The target was NACHT, LRR and PYD domains-containing protein 12-like, possibly a single domain of it.

Target sequence: MLQMSEEPLDELNAMKYNTSYEGRRRLIPAVINCRKALFSGCNLSDQHCEIVSSALQSSNCVLRELDLSNNDLQDSGVKFISDGLKNPNCQLQILRY

Starting nanobody, numbered sequentially: QVQLQESGGGLVQAGGSLRLSCAASGRTYYLLSMGWFRQAPGKEREFVAAIQFIRDITKYVDSVKGRFTISRDNSKNTVYLEMNSLKPEDTAVYYCGAGNVLIEPTDGIGLYDYWGQGTQVTVSS

The predicted pose of the binder on its target:
Amino acid sequence: MLQMSEEPLDELNAMKYNTSYEGRRRLIPAVINCRKALFSGCNLSDQHCEIVSSALQSSNCVLRELDLSNNDLQDSGVKFISDGLKNPNCQLQILRY
Amino acid sequence: QVQLQESGGGLVQAGGSLRLSCAASGRTYYLLSMGWFRQAPGKEREFVAAIQFIRDITKYVDSVKGRFTISRDNSKNTVYLEMNSLKPEDTAVYYCGAGNVLIEPTDGIGLYDYWGQGTQVTVSS
């Protein structure tokens, strides 16, 4: 499983690491250590958006591209992500949802 | 399912001004940015200006800097392009684009998912 390391991953694709949606959802905290994170169709909820938002606000986060498409994030999930994007530490350049 | 409707185009003398509007409707809460592109006859569609909704960061093509201003009205899901000091070379069909893609405004046309039908701007000398 992914760990905090000195060198960030270029890409984390949740579909490559686990066939269960629970296993894929457990990868969400690892977004802070990768430049591109693909979580399309992972049955994510607004709770996962809150975790992502916290990561986006960290100065340690190197994430540049995030795909959350095909998840029912609800308005509350979109709001969590929006709040994270407003933080000046956020370096994200591309977001799909 | 986002629909975009441009308005405000028309004929104007060189040195004049126009204000374009682009109203978004449908599932707009996912939109992160909107922008303006233009296409003159026989040319490819080119970037004009974009605004990102999170921090209201803007980007302009160099040829319009200081003359055009992009802004938005959050309460109406509407983006405006104020065009001042218009020149004949600004003549084009102006298209509004929107996407759920960006933290920084982009000139990358392929990152805009939704498009309006365009509004004609004609600047006569």

All structures and outcomes here were computed rather than measured, so even plausible effects on binding remain predictions.

Trial 1, Y30F/I54L/L102P, was predicted to be harmful. The binder's Y30 had packed against target V78 and Y97, and its I54 against target L85 and K86. The variant could not be placed reliably, and no single mutation could be blamed.

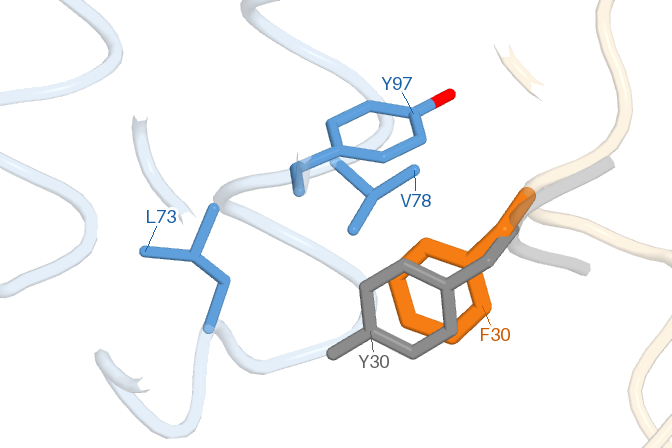
Y30F near target L73, V78 and Y97, with the old side chain gray, the new one orange and target residues blue. Throughout, dashed lines are the polar contacts of just the one model drawn; the text goes by what most predictions agree on, which may be fewer bonds.

In trial 2, Y30F/L32V/I54E/N100D was computed to be unfavorable, with no dependable binding mode. Binder Y30, L32 and N100 had all rested on target Y97. Shortening L32 may have loosened that cluster, while I54E put a charge where packing had been nonpolar.

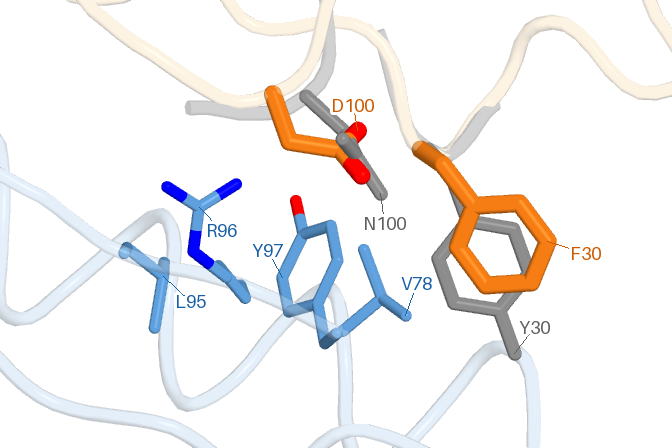
N100D and Y30F, overlaid on the earlier pose, near target V78, L95, R96 and Y97.

Trial 3 introduced Y29F/V101I/I103T/L111P, which was predicted to stabilize the complex. In CDR1, F29 extended the tyrosine's contact with target V78 to D75 and K79. In CDR3, I101 and T103 only grazed the target, and P111 made no lasting contact. The broader packing may have helped, though it was not tested alone. This variant became the parent sequence, the best design so far and the basis for further mutations.

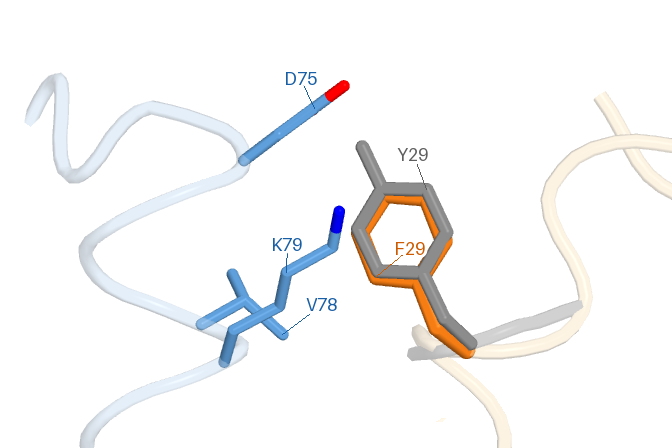
Y29F near target D75, V78 and K79, with the old binder overlaid on the new pose.

R27K, in trial 4, was predicted to be harmful. The binder's R27 had formed a salt bridge with target D75, and the lysine variant had no reliable placement. Since the charge was kept, arginine's reach or hydrogen-bonding geometry probably mattered in this parent sequence.

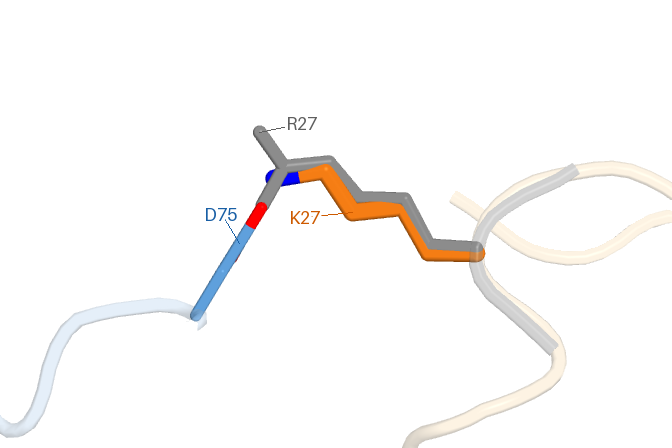
R27K near target D75, overlaid on the earlier pose.

Trial 5, R27K/Y30I/R55P/I101P, was predicted to destabilize the complex greatly and gave no trustworthy pose. Besides repeating R27K, it removed the binder side chains that hydrogen-bonded to target D75 (Y30) and to the backbone of target L85 and C90 (R55). The prolines may also have distorted CDR2 and CDR3.

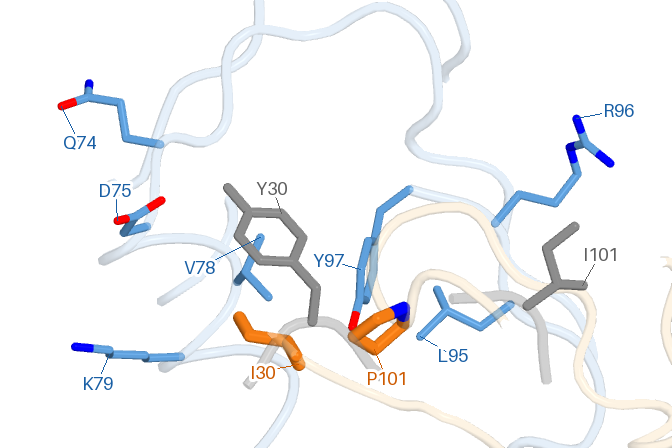
Y30I and I101P, overlaid on the earlier pose, near target D75, V78, L95, R96 and Y97.

In trial 6, I101M was computed to be unfavorable. The binder's I101 had only brushed target L95 and R96, so lost contacts hardly explained why the pose became uncertain. Perhaps a β-branched residue helped keep this stretch of CDR3 extended.

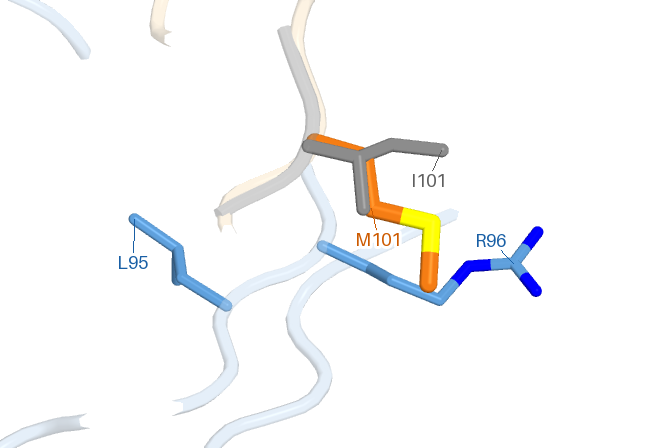
I101M near target L95 and R96.

Trial 7, L32Y/I54F/L102E, was predicted to be very harmful and left the binding mode unresolved. Binder L32 had packed on target L95 and Y97, and I54 on target L85, where aromatic rings may have been too bulky. Binder L102 had lain against target Q93 and L95, sharing a backbone hydrogen bond with the latter, and a charge probably suited that spot poorly.

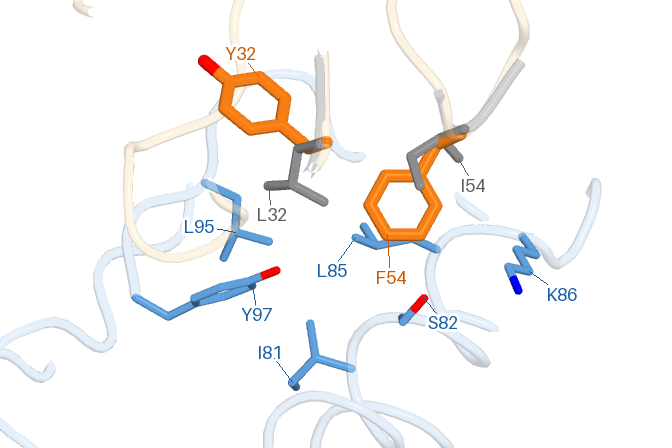
I54F and L32Y, overlaid on the earlier pose, near target L85, K86, L95 and Y97.

For trial 8, F29M/R55Q/I101L/T103S was computed to be strongly unfavorable. It replaced the binder's ring against target D75, V78 and K79, shortened the side chain reaching the backbone of target L85 and C90, and removed two β-branched residues from CDR3. No convincing pose emerged to separate these effects.

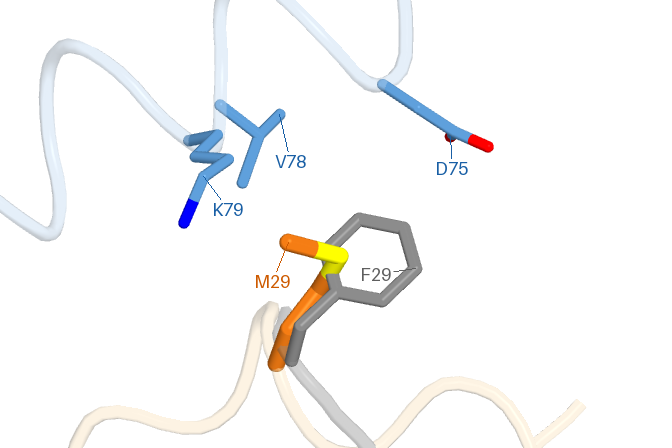
F29M near target D75, V78 and K79.

F29S, in trial 9, was predicted to stabilize the complex greatly. The binder's S29 traded the ring's packing for a hydrogen bond to target D75. Binder Y30 lost its bonds to target D75 and Y97 but gained bonds to the backbone of target N71 and L73. Binder I54 added contact with target S82, and the R27 salt bridge disappeared. A small hydroxyl side chain apparently satisfied D75 while letting CDR1 settle differently. F29S joined the parent sequence.

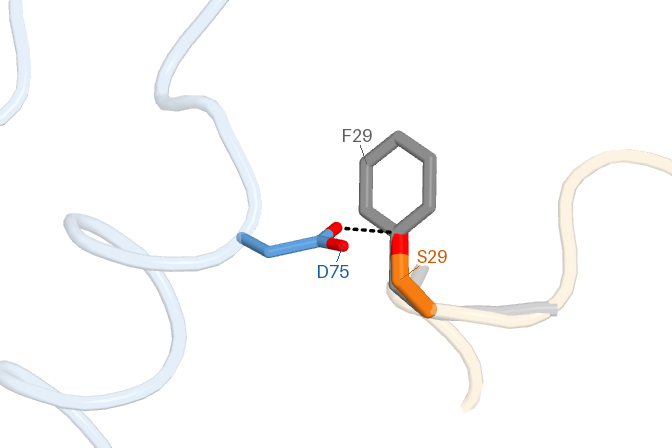
F29S near target D75, with the old binder overlaid on the new pose.

Trial 10, S29F/Y30F/T103R/E104F, was predicted to be highly harmful, and the binder could not be positioned with confidence. Both CDR1 hydroxyls that bonded to target D75, N71 and L73 were removed, a likely cause. The CDR3 mutations may also have disturbed the backbone hydrogen bond from binder E104 to target Q93.

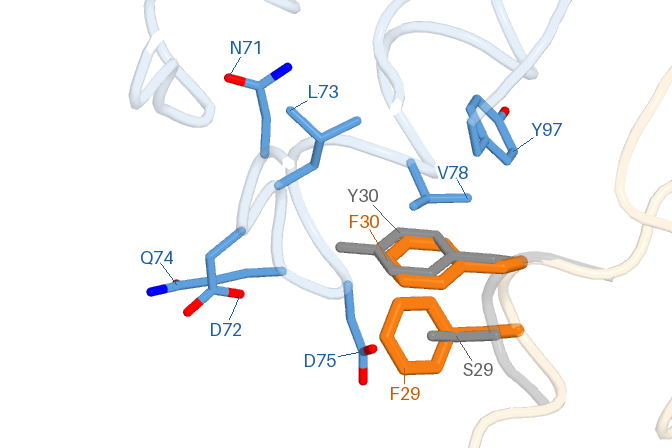
Y30F and S29F near target N71, L73, D75, V78 and Y97.

In trial 11, Y30K/I54A/P105D was computed to be very unfavorable, without a reliable pose. Lysine lacked the ring that binder Y30 had set against target V78 and Y97, and alanine was probably too short to cover target S82, L85 and K86. Binder P105 had made only glancing contact with target L92 and Q93.

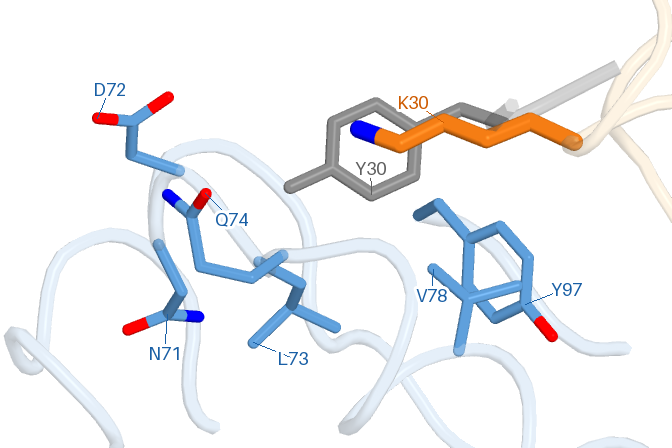
Y30K near target N71, L73, V78 and Y97.

Trial 12 made Y30F alone, which was predicted to destabilize the complex severely. Phenylalanine kept the ring but could not hydrogen-bond to the backbone of target N71 and L73, and the pose became uncertain. This isolated the binder's Y30 hydroxyl, suggesting that it anchored CDR1 to that target loop.

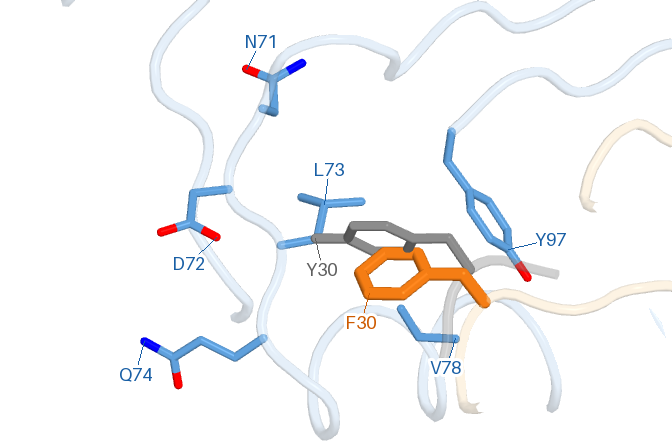
Y30F near target N71, L73, V78 and Y97.

Y30R/I54S/R55S/I101V, in trial 13, was computed to be strongly unfavorable and yielded no dependable placement. Besides losing the tyrosine, the binder gave up I54's packing on the target helix and R55's bond to the backbone of target L85, which serines probably could not replace. Valine also trimmed the side chain resting on target R96.

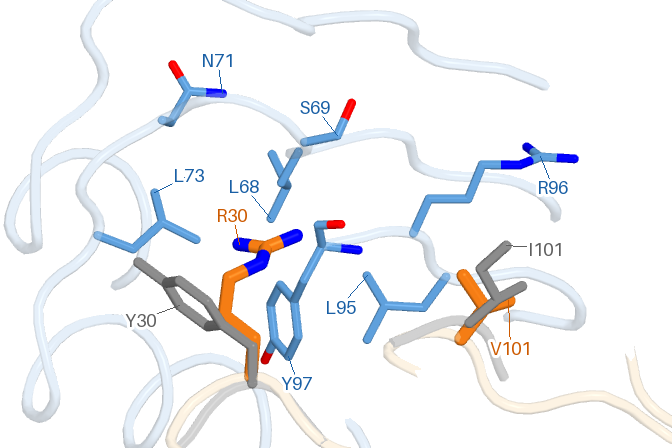
Y30R and I101V, overlaid on the earlier pose, near target N71, L73, L95, R96 and Y97.

Trial 14, S33T/L102M/T106M, was predicted to be helpful. The binder's M102 kept the backbone hydrogen bond to target L95 and added packing on target L85 and L95, while binder I101 gained contact with target I94. Positions 33 and 106 made no persistent contact before or after. Flexible methionine plausibly fitted between the target's helix and strand, although it was not tested alone. All three mutations entered the parent sequence.

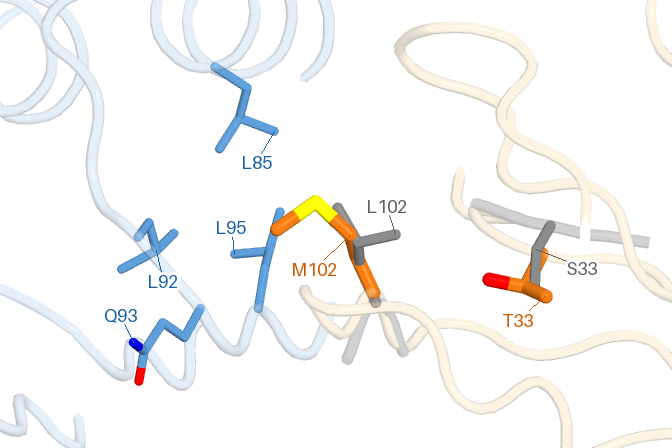
L102M and S33T near target L85, L92, Q93 and L95.

In trial 15, F53L/N100R/G110E/P111I was computed to be favorable and was carried forward. Binder R100 retained the asparagine's packing and backbone hydrogen bond with target Y97, and the other three positions had no stable contact. Elsewhere, binder R55 gained a bond to the backbone of target L92, M102 packed on target Q93, and T103 replaced I101 against target I94. Binder E104 lost its backbone bond to target Q93. The benefit may have been indirect, through loop shape.

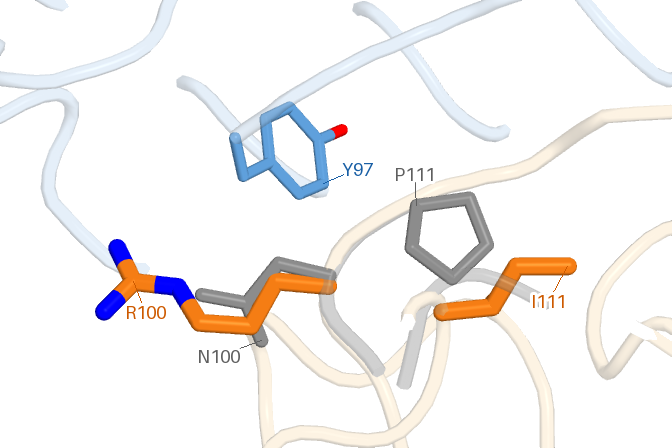
N100R and P111I, with target Y97.

E104A, in trial 16, was predicted to be harmless, with essentially no change. Neither residue at this binder position made sustained contact with the target, and the parent sequence was retained.

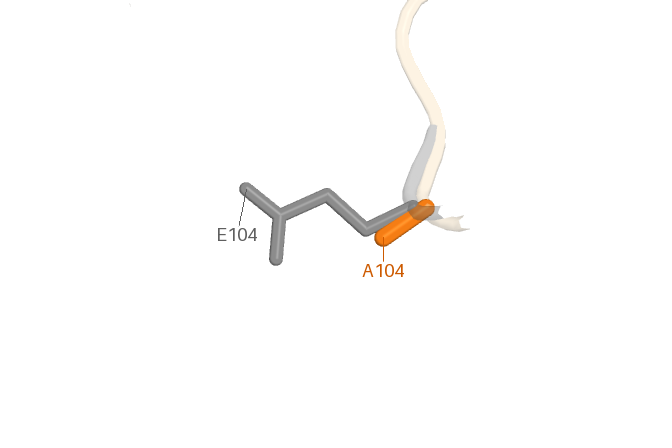
E104A, with no target residue close enough to be drawn.

The best design came from trial 15. It had a confidently modelled interface and was computed to be far more favorable than the start.

Final sequence: QVQLQESGGGLVQAGGSLRLSCAASGRTSYLLTMGWFRQAPGKEREFVAAIQLIRDITKYVDSVKGRFTISRDNSKNTVYLEMNSLKPEDTAVYYCGAGRIMTEPMDGIEIYDYWGQGTQVTVSS

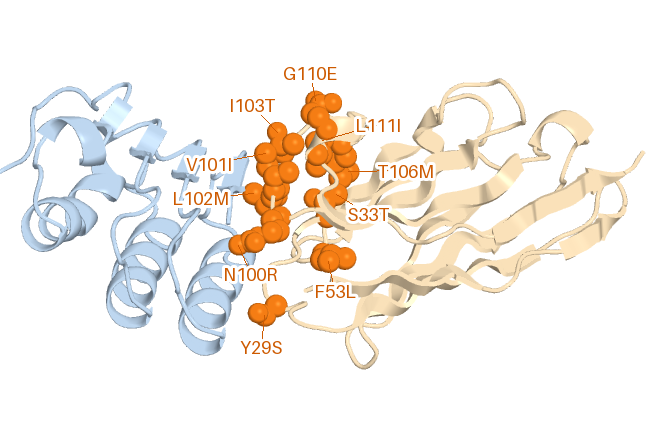
The final complex, with the target pale blue, the binder pale orange and side chains differing from the start as orange spheres.

For this target, the predictions favored a small hydrogen-bonding serine at binder position 29, facing target D75, and tyrosine at 30, with its ring on target V78 and Y97 and its hydroxyl at the backbone of N71 and L73. The favored designs kept aliphatic L32 against target L95 and Y97, I54 against target S82, L85 and K86, and the long donor R55 at the backbone of target L85 and L92, though these positions were never varied alone. CDR3 ran along the target's strand, with backbone bonds from R100 to target Y97 and from M102 to target L95, hydrophobic packing at 102, and β-branched residues at 101 and 103.

The predictions argued most clearly against removing the Y30 hydroxyl or placing a bulky ring at 29, and, in an earlier parent sequence, against R27K and I101M. Charge at 54 or 102, aromatics at 32 or 54, and proline at 55, 101 or 102 also appeared unfavorable, but only in combination with other mutations.